Q: The target is an mRNA interferase from Gammaproteobacteria: MAYKRGGIYLANFNPSKGTEAGKIRPCVVMQSDLLNEAGHPSTTVLPLTTQLIDDAAPLRYRINSRDNLKTDSDIMLDQTRTIDNQRIKGNILTSLSNAEIIEVEMLWQTVLGFD

The starting binder is a nanobody, numbered sequentially along its chain: QVQLQESGGGLVQAGGSLRLSCAASGSISGIAIAGWYRQAPGKQRELVAAITSRGRLYYANSVKGRFTISRDNAANTVYLQMNSLKPEDTAVYYCNVMQKKTPIYLRQYWGQGTQVTVSS

In silico complex, binder last:
């Protein structure tokens, strides 16, 4: 199964340490499709949470429920993880639009200090 | 307490050009990102283009190669040059800035919007 950049999938983030996001939760794949299509064994993702925080840019990006993502969620831009592909389970839940991917990139690069 | 004033919208034939302007005033220090969003009837507001304080540029795929964002820091003004306009570019265009309000959080400000209508 080739994961797609901007695709949202369930992943197992356990065990976690300290302030790391744990649990089984949705995540958005932000890794280049060049790597995904080549079968790279790990995937860089941003986890989602249903514990919403309004006005929290650049740390949070709000995604409303749609498709198989059943609950409004925040993408946690300060929780970047590279995870083994075995942690990603099931079919795609939904996808970010091209405009949403670019907005996530804009905020994410701010968190990472590229601005 | 940032005030944003858009101008430059209007009606234009497909293939034509418009230039949008957004003048920022008020407490304008610490603006990290400025840009343009658009909203067509029945659709959600979407990012069109943005520019960061250090000059990094972002464009939606649908406008790459046709639209150019720029800024004049002396005038506190951001521009959107819109070339090769298509009917699907018809929308209300909103200026947006993201200002540092705390060490880590940004606050967004929005203009009132300017209508762009592209006829075939």
């Amino acid at each position: 199964m080739a994961y797609k950049r901007g695709g949202i999938y369930l992943a197992n983030f356990n065990p976690s340490k300290g302030t790391e996001a744990g649990k089984i939760r949705p995540c958005v794949v932000m890794q280049s499709d060049l790597l995904n299509e080549a079968g790279h064994p790990s995937t860089t993702v941003l986890p989602l949470t249903t514990q919403l925080i309004d006005d929290a840019a650049p740390l949070r990006y709000r995604i409303n429920s749609r498709d198989n993502l059943k609950t409004d969620s925040d993408i946690m831009l300060d929780q970047t993880r590279t995870i083994d592909n075995q942690r990603i389970k099931g079919n795609i839940l939904t996808s970010l639009s091209n405009a949403e991917i670019i907005e996530v990139e804009m905020l994410w690069q701010t968190v990472l200090g590229f601005d | 307490q940032v005030q944003l004033q858009e101008s430059g919208g209007g009606l234009v034939q497909a293939g034509g050009s418009l230039r949008l302007s957004c003048a920022a005033s008020g407490s304008i220090s610490g603006i990290a990102i400025a840009g343009w969003y658009r909203q067509a009837p029945g659709k959600q507001r979407e990012l069109v283009a943005a520019i960061t304080s250090r000059g990094r540029l972002y464009y939606a795929n649908s406008v790459k190669g046709r639209f150019t964002i720029s800024r004049d820091n002396a005038a506190n003004t951001v521009y959107l040059q819109m070339n090769s306009l298509k009917p699907e570019d018809t929308a209300v265009y909103y200026c947006n800035v993201m200002q540092k309000k705390t060490p880590i959080y940004l606050r967004q400000y929005w203009g009132q919007g300017t209508q762009v209508t592209v006829s075939s």

Where do they meet?

A: The structures and binding effects described here are all computed, and none is measured. The target offers a helix carrying Ile102, Glu103, Met106, Leu107 and Gln109, a loop from Asp55 to Leu59, and a tail ending in Asp115. The nanobody's Ile33, Leu47, Tyr58 and Met98 lie against the helix, and its Tyr37 hydrogen-bonds to target Glu103. Its Tyr105 and Leu106, in CDR3, meet the loop, while its Arg54 reaches the tail. Edits are always to the binder, and each variant is compared with the parent sequence, the best design so far.

Q: What does Y58K do in CDR2?

A: Predicted affinity is lower. The tyrosine covers target Ile102, Glu105, Met106 and Gln109, and hydrogen-bonds to Gln109. With lysine, no reliable complex emerges, probably because a thin, charged chain cannot replace a broad ring on this partly hydrophobic patch.

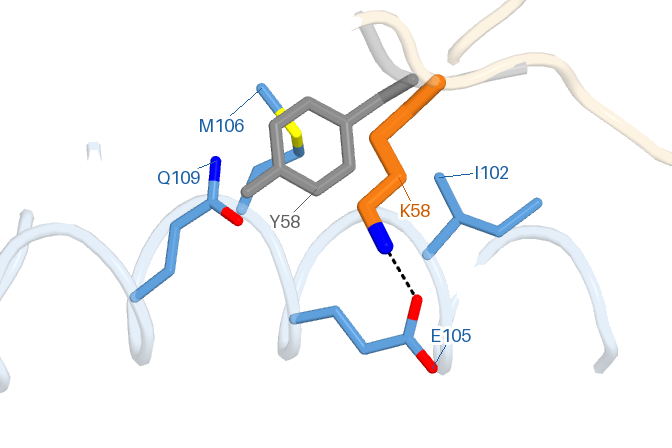
Y58K beside target Ile102, Glu105, Met106 and Gln109, with the old side chain gray, the new one orange and the target's residues blue. In every panel, a dashed line is a polar contact in that particular model; a bond that most other predictions lack is treated as absent in the text.

Q: How about I28S, G30S and I33S in CDR1, with Q99Y in CDR3?

A: This variant is predicted to bind more weakly. Of the four positions, only 33 has a steady contact: isoleucine rests against target Met106, which serine merely grazes. Binder Leu47 also leaves target Glu103 and Met106 and picks up Ala99. Thinner cover over the methionine may explain the decline.

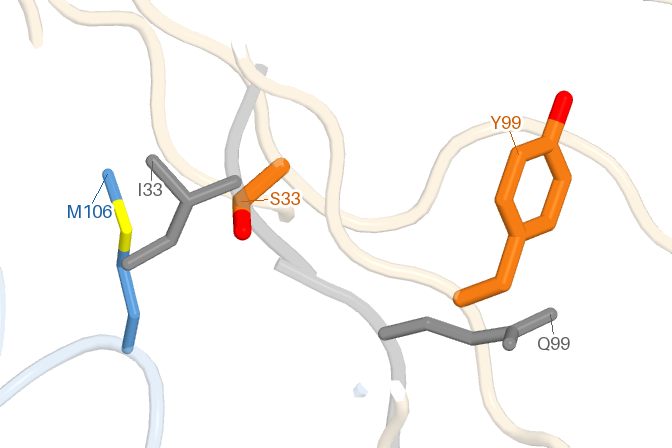
I33S and Q99Y with target Met106, the old binder overlaid on the new pose.

Q: And I104V, in CDR3?

A: Computed binding goes down sharply. The isoleucine only skims target Ala57, Pro58 and Leu59, yet the valine variant has no dependable placement. Such light contacts do not explain so large an effect.

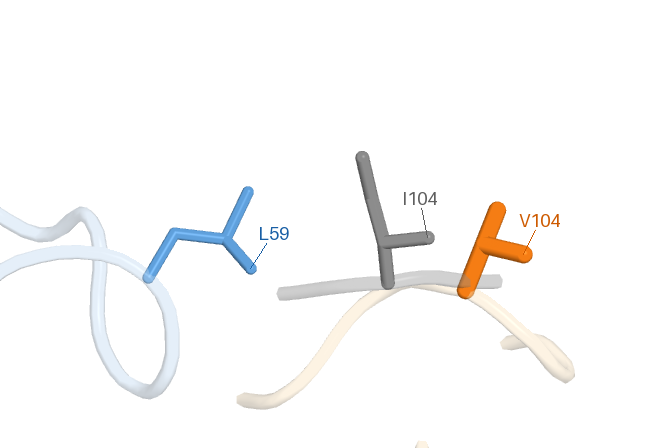
I104V near target Leu59, with the variant overlaid on the earlier pose.

Q: What happens with I33P, Y58D, Y59K and I104E?

A: The set is predicted to be very damaging, and the binding mode becomes uncertain. It removes both side chains that flank target Met106 from CDR1 and CDR2, and aspartate at 58 would face the like charge of target Glu105. Positions 59 and 104 have only faint contacts to lose. No edit can be singled out.

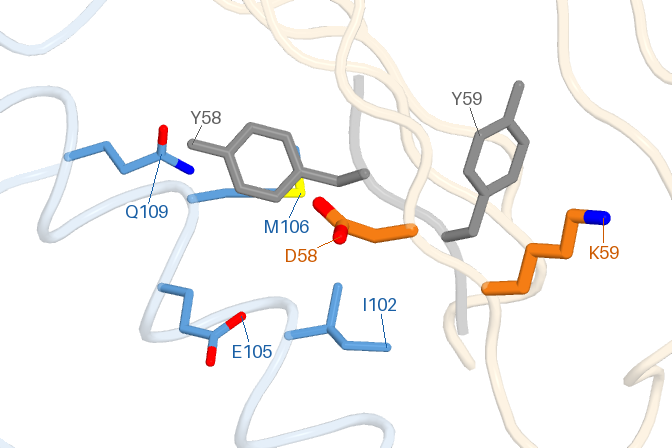
Y58D and Y59K with target Ile102, Glu105, Met106 and Gln109.

Q: Suppose I104V is combined with I28S, L57E and Q108R?

A: Predicted affinity is higher, and this becomes the parent sequence. Binder Arg108 forms a salt bridge with target Glu103, where glutamine had no stable partner, and Val104 settles against target Leu59. Binder positions 28 and 57 remain out of contact. Binder Ala50 takes over from Leu47 at target Met106, while Tyr58 loses target Glu105. The charge pair is a plausible source of the gain, though it is not isolated. The effect of I104V evidently depends on its company.

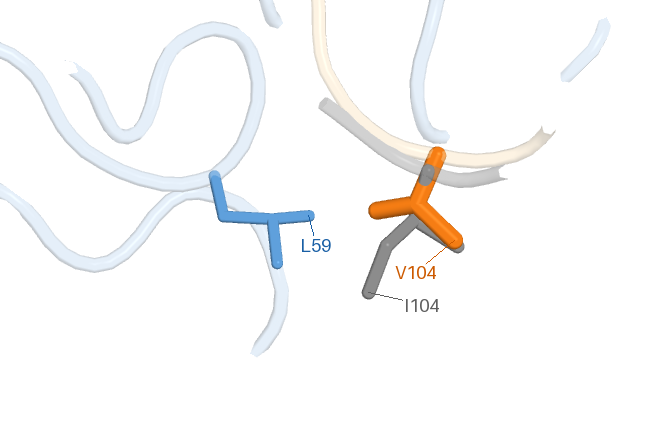
I104V beside target Leu59.

Q: What about K100R, which keeps a positive charge in CDR3?

A: It is predicted to be advantageous and is carried forward. Lysine has no lasting target contact, whereas arginine forms a salt bridge with target Asp115. Its longer reach and flat guanidinium group probably pair better with the carboxylate.

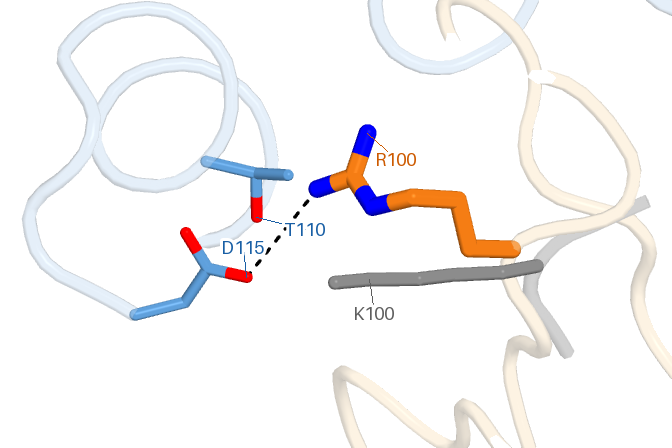
K100R with target Thr110 and Asp115.

Q: How do I33V, R54K, Y58W and L106T fare?

A: They are far inferior by the score, with no trustworthy pose. In the parent sequence, Arg54 lies against target Phe114 and Asp115 and hydrogen-bonds to the latter's backbone. Binder Leu106 touches target Pro58 and makes a backbone hydrogen bond with Ala57. Ile33 and Tyr58 sit on the helix, so even these fairly mild swaps alter all three parts of the site at once.

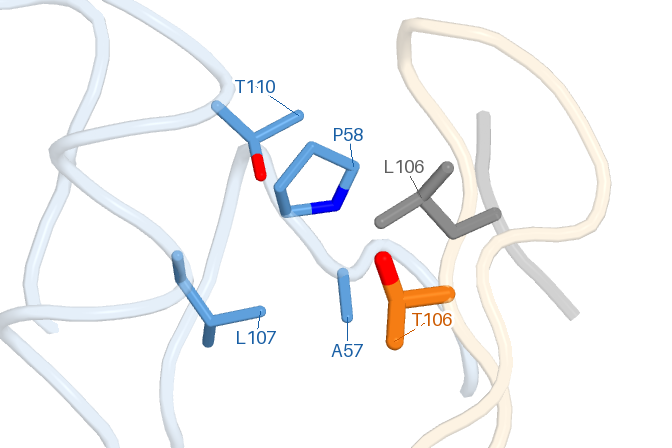
L106T among target Ala57, Pro58, Leu107 and Thr110.

Q: And A50S, Y58L, Y59E and R100G?

A: Predicted binding falls steeply, and the complex cannot be placed reliably. Glycine cannot keep the salt bridge to target Asp115, serine puts a polar group by target Met106, and leucine replaces the ring over the helix. Glutamate at 59 replaces only a glancing contact with target Ile102. The losses may add up.

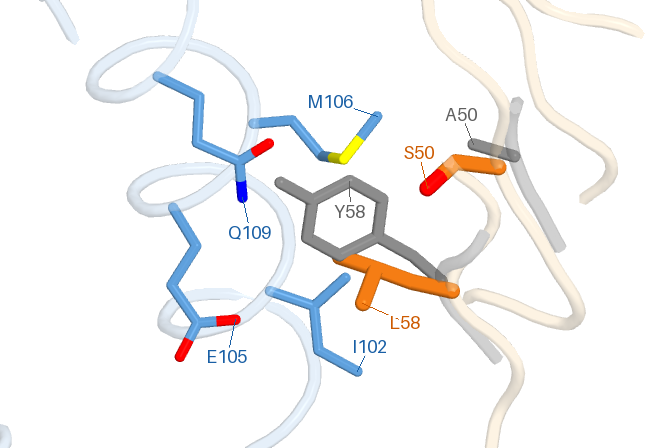
Y58L and A50S with target Ile102, Glu105, Met106 and Gln109.

Q: What if CDR3 takes V104A, Y105N, L106A and R108E?

A: The variant is predicted to bind much more weakly and has no well-defined pose. Three side chains that cover target Ala56, Pro58 and Leu59 shrink together. Meanwhile, the partner of target Glu103 turns negative, which would be expected to replace attraction with repulsion.

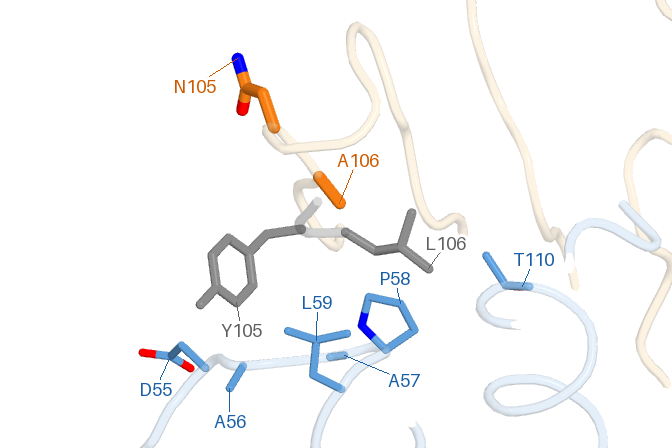
Y105N and L106A overlaid on the earlier pose, with target Asp55 to Leu59 and Thr110.

Q: What comes of Y59M, V104F, Y105W and R108S?

A: Predicted affinity is much lower. Binder Phe104 reaches target Pro58 as well as Leu59, and Trp105 keeps the tyrosine's contacts with Ala56 and Leu59. But Ser108 loses the salt bridge to target Glu103, and Met59 makes no steady contact. Binder Arg54 also loses target Phe114 and its bond to the Asp115 backbone, and Tyr58 leaves target Met106. Extra bulk at the loop apparently cannot offset these losses.

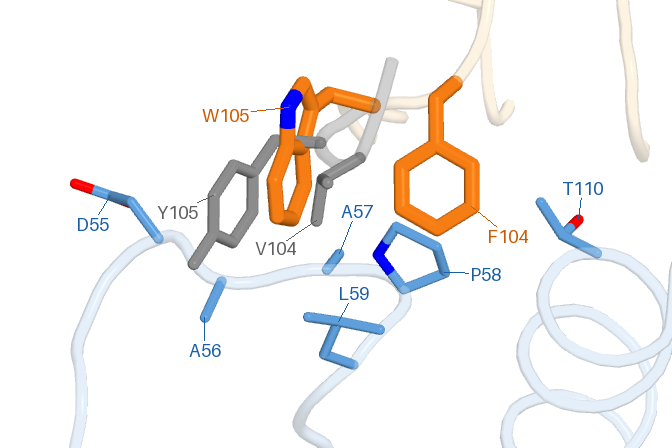
Y105W and V104F with target Asp55 to Leu59 and Thr110.

Q: What does G30S do alone?

A: It is predicted to be tolerated, with essentially no change, and the parent sequence stays. Neither glycine nor serine engages the target from this CDR1 position.

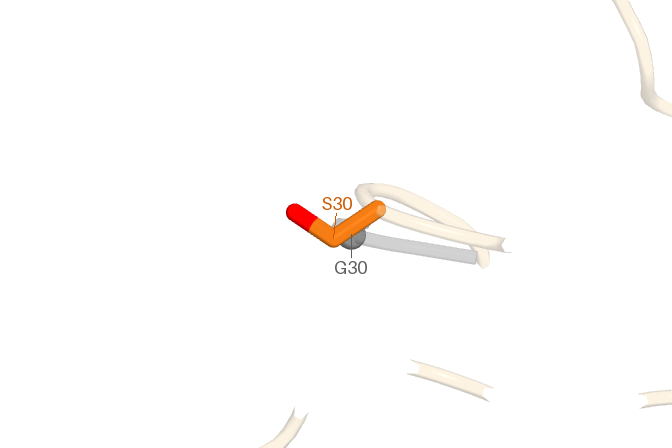
G30S, with no target residue close enough to draw.

Q: And S29Q, G30S, Q99V and R100K together?

A: Computed binding goes down. Binder positions 29, 30 and 99 have no steady contacts before or after, but lysine at 100 gives up the salt bridge to target Asp115. That reverses the earlier single edit, making it the likeliest cause.

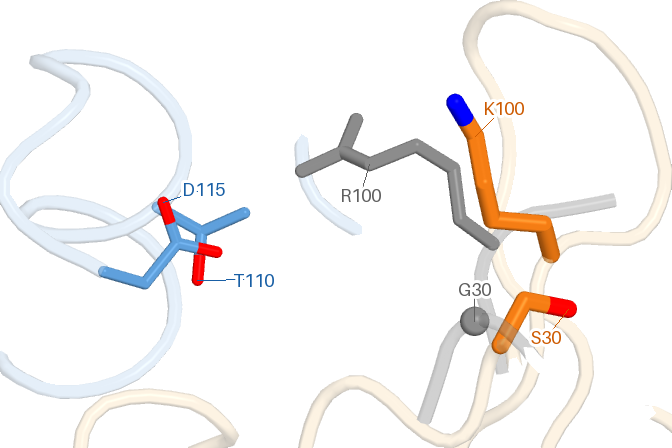
R100K and G30S with target Thr110 and Asp115.

Q: How about A50R, R54V, Y58W and L106V?

A: These are predicted to be severely damaging, leaving no credible arrangement. Arginine may crowd the space that binder Ala50 fills beside target Met106, and tryptophan enlarges the neighbouring ring. The valines shorten the side chains that meet the target's tail and Pro58. Their separate effects are unknown.

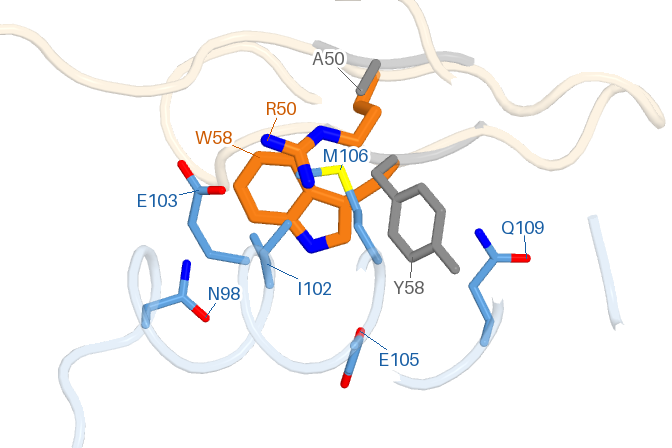
Y58W and A50R overlaid on the earlier pose, with target Asn98, Ile102, Glu103, Glu105, Met106 and Gln109.

Q: What does R100Y do?

A: It is inferior by the score. Tyrosine only brushes target Thr110 and Asp115, so the salt bridge goes, and binder Arg54 loses target Phe114. Taken with lysine, this suggests that the position needs arginine's charge and shape together.

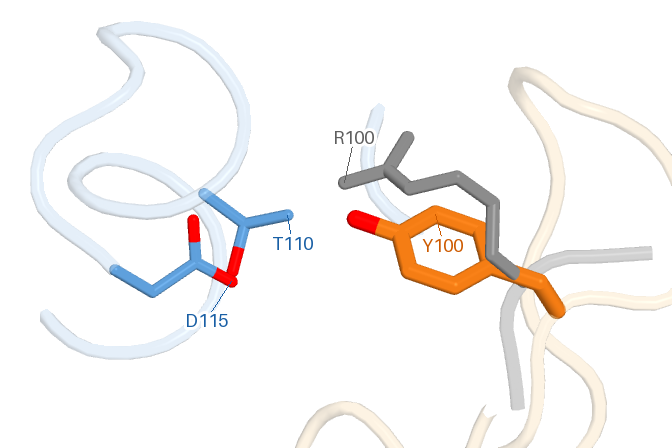
R100Y with target Thr110 and Asp115.

Q: And L106P?

A: Computed binding drops a long way, and the pose is unresolved. Binder Leu106 shares a backbone hydrogen bond with target Ala57 and leans on Pro58. Proline has no amide hydrogen and restricts the backbone, either of which could disrupt this pairing.

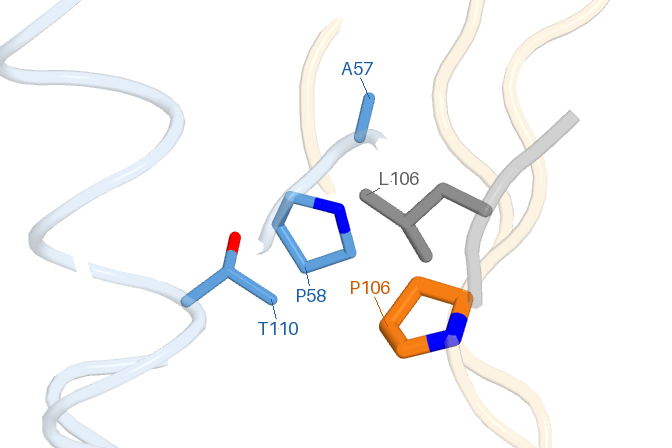
L106P with target Ala57, Pro58 and Thr110.

Q: What about V104A by itself?

A: Predicted affinity is about the same, so the parent sequence is kept. Valine's contact with target Leu59 gives way to light touches on Ala57, Pro58 and Leu59. That packing seems to contribute little in this background.

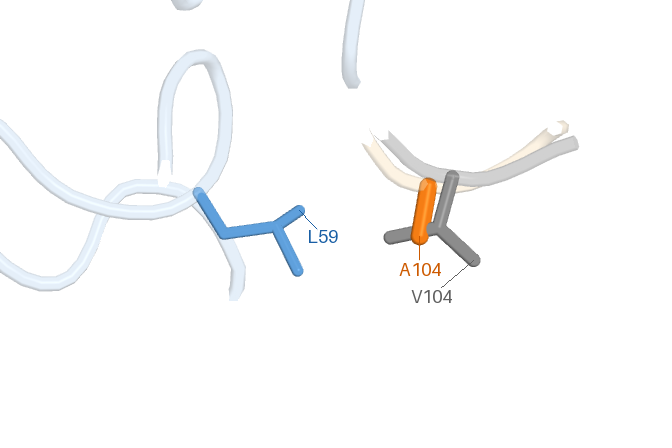
V104A beside target Leu59.

Q: How do I33L, M98F, L106A and R108K turn out?

A: The variant is predicted to bind more weakly. The pose shifts, and several contacts appear: binder Leu33 adds target Leu107, Phe98 adds target Ala57 and Glu103, and Arg56 hydrogen-bonds to target Gln109. Binder Lys108 keeps the salt bridge, and Ala106 keeps the backbone bond while losing target Pro58. However, binder Arg100 parts from target Asp115, and Arg54 from Phe114. The loosened hold on the tail may outweigh the additions.

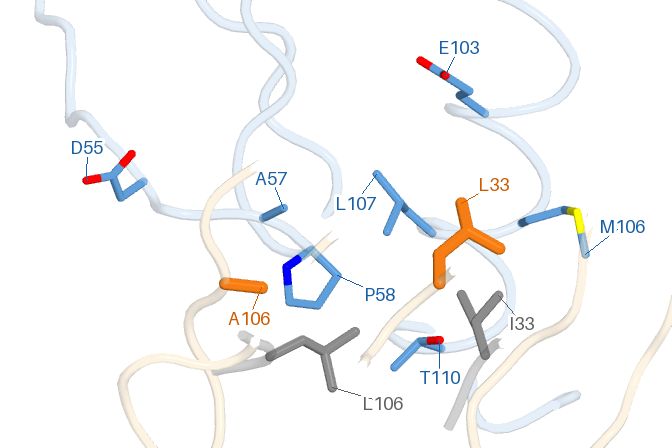
I33L and L106A with target Asp55, Ala57, Pro58, Glu103, Met106, Leu107 and Thr110.

Q: And I33L, V104I, Y105H and L106G?

A: Predicted affinity is far lower, and no convincing complex forms. Glycine removes the side chain at target Pro58 and loosens the backbone that pairs with Ala57, while histidine offers target Ala56 and Leu59 a smaller, more polar ring. The other two edits keep hydrophobic residues by target Met106 and Leu59, but cannot be cleared of a part.

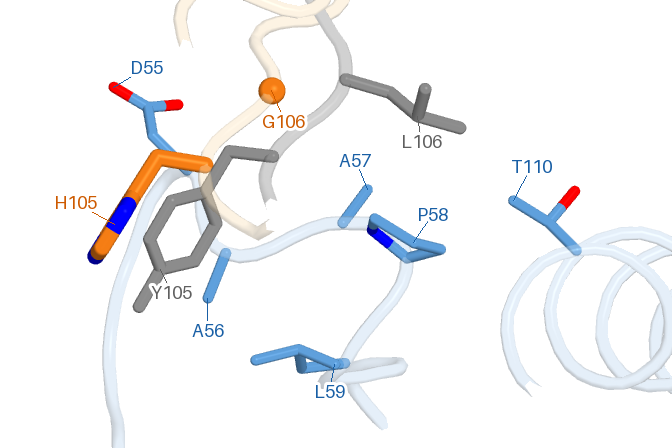
L106G and Y105H with target Asp55 to Leu59 and Thr110.

Q: What do A32N, R56K, Q99Y and K101S do?

A: This variant is predicted to bind more tightly, and all four edits are adopted. In CDR1, Ala32 hardly reaches target Asp115, whereas asparagine hydrogen-bonds to it. Binder positions 56, 99 and 101 have no steady contact either way. The new bond is the most apparent explanation, although A32N is not tested alone.

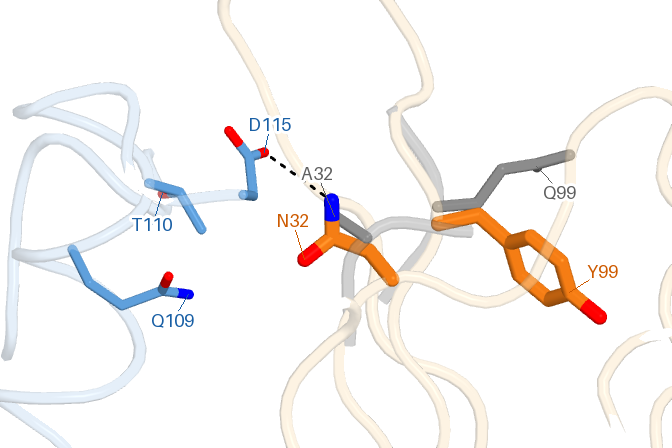
A32N and Q99Y with target Gln109, Thr110 and Asp115.

Q: Which design is best overall?

A: That one, which is far superior to the start by the score and has a confidently modelled interface. It carries I28S, A32N, R56K, L57E, Q99Y, K100R, K101S, I104V and Q108R.

Its sequence is: QVQLQESGGGLVQAGGSLRLSCAASGSSSGINIAGWYRQAPGKQRELVAAITSRGKEYYANSVKGRFTISRDNAANTVYLQMNSLKPEDTAVYYCNVMYRSTPVYLRRYWGQGTQVTVSS

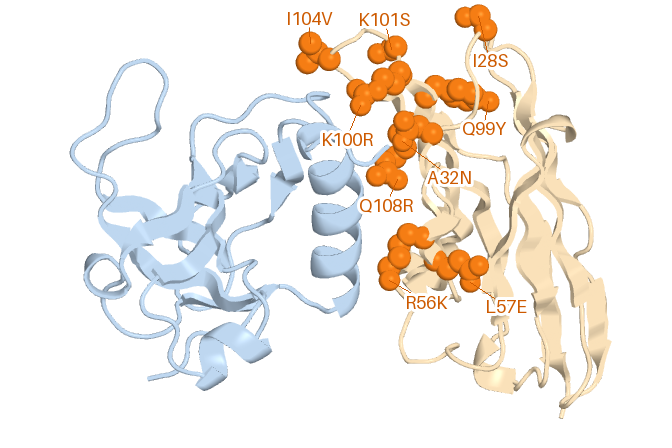
The final complex, with the target pale blue, the binder pale orange and side chains that differ from the start as orange spheres.

Q: What does this target want from a binder?

A: The predictions favor hydrophobic cover on the helix, with polar partners for two acidic residues. Binder Ile33, Ala50 and Tyr58 surround target Met106, while Leu47 meets target Ile102 and Met98 meets target Leu107. Target Glu103 takes a hydrogen bond from binder Tyr37 and a salt bridge from Arg108. Target Asp115 gathers binder Asn32, Arg54 and Arg100, with the clearest evidence for arginine at 100. At the target's loop, the predictions favor an aromatic at binder position 105, and leucine at 106 with its backbone free to bond to target Ala57.

They disfavor lysine at binder position 58, lysine or tyrosine at 100, and proline at 106. Removing the positive charge at 108 or shrinking several interface side chains also looks costly, though that evidence comes from combined edits. Position 30 accepts serine, and 104 accepts alanine in the background tested, but even a small edit at 104 can depend heavily on the rest of the sequence.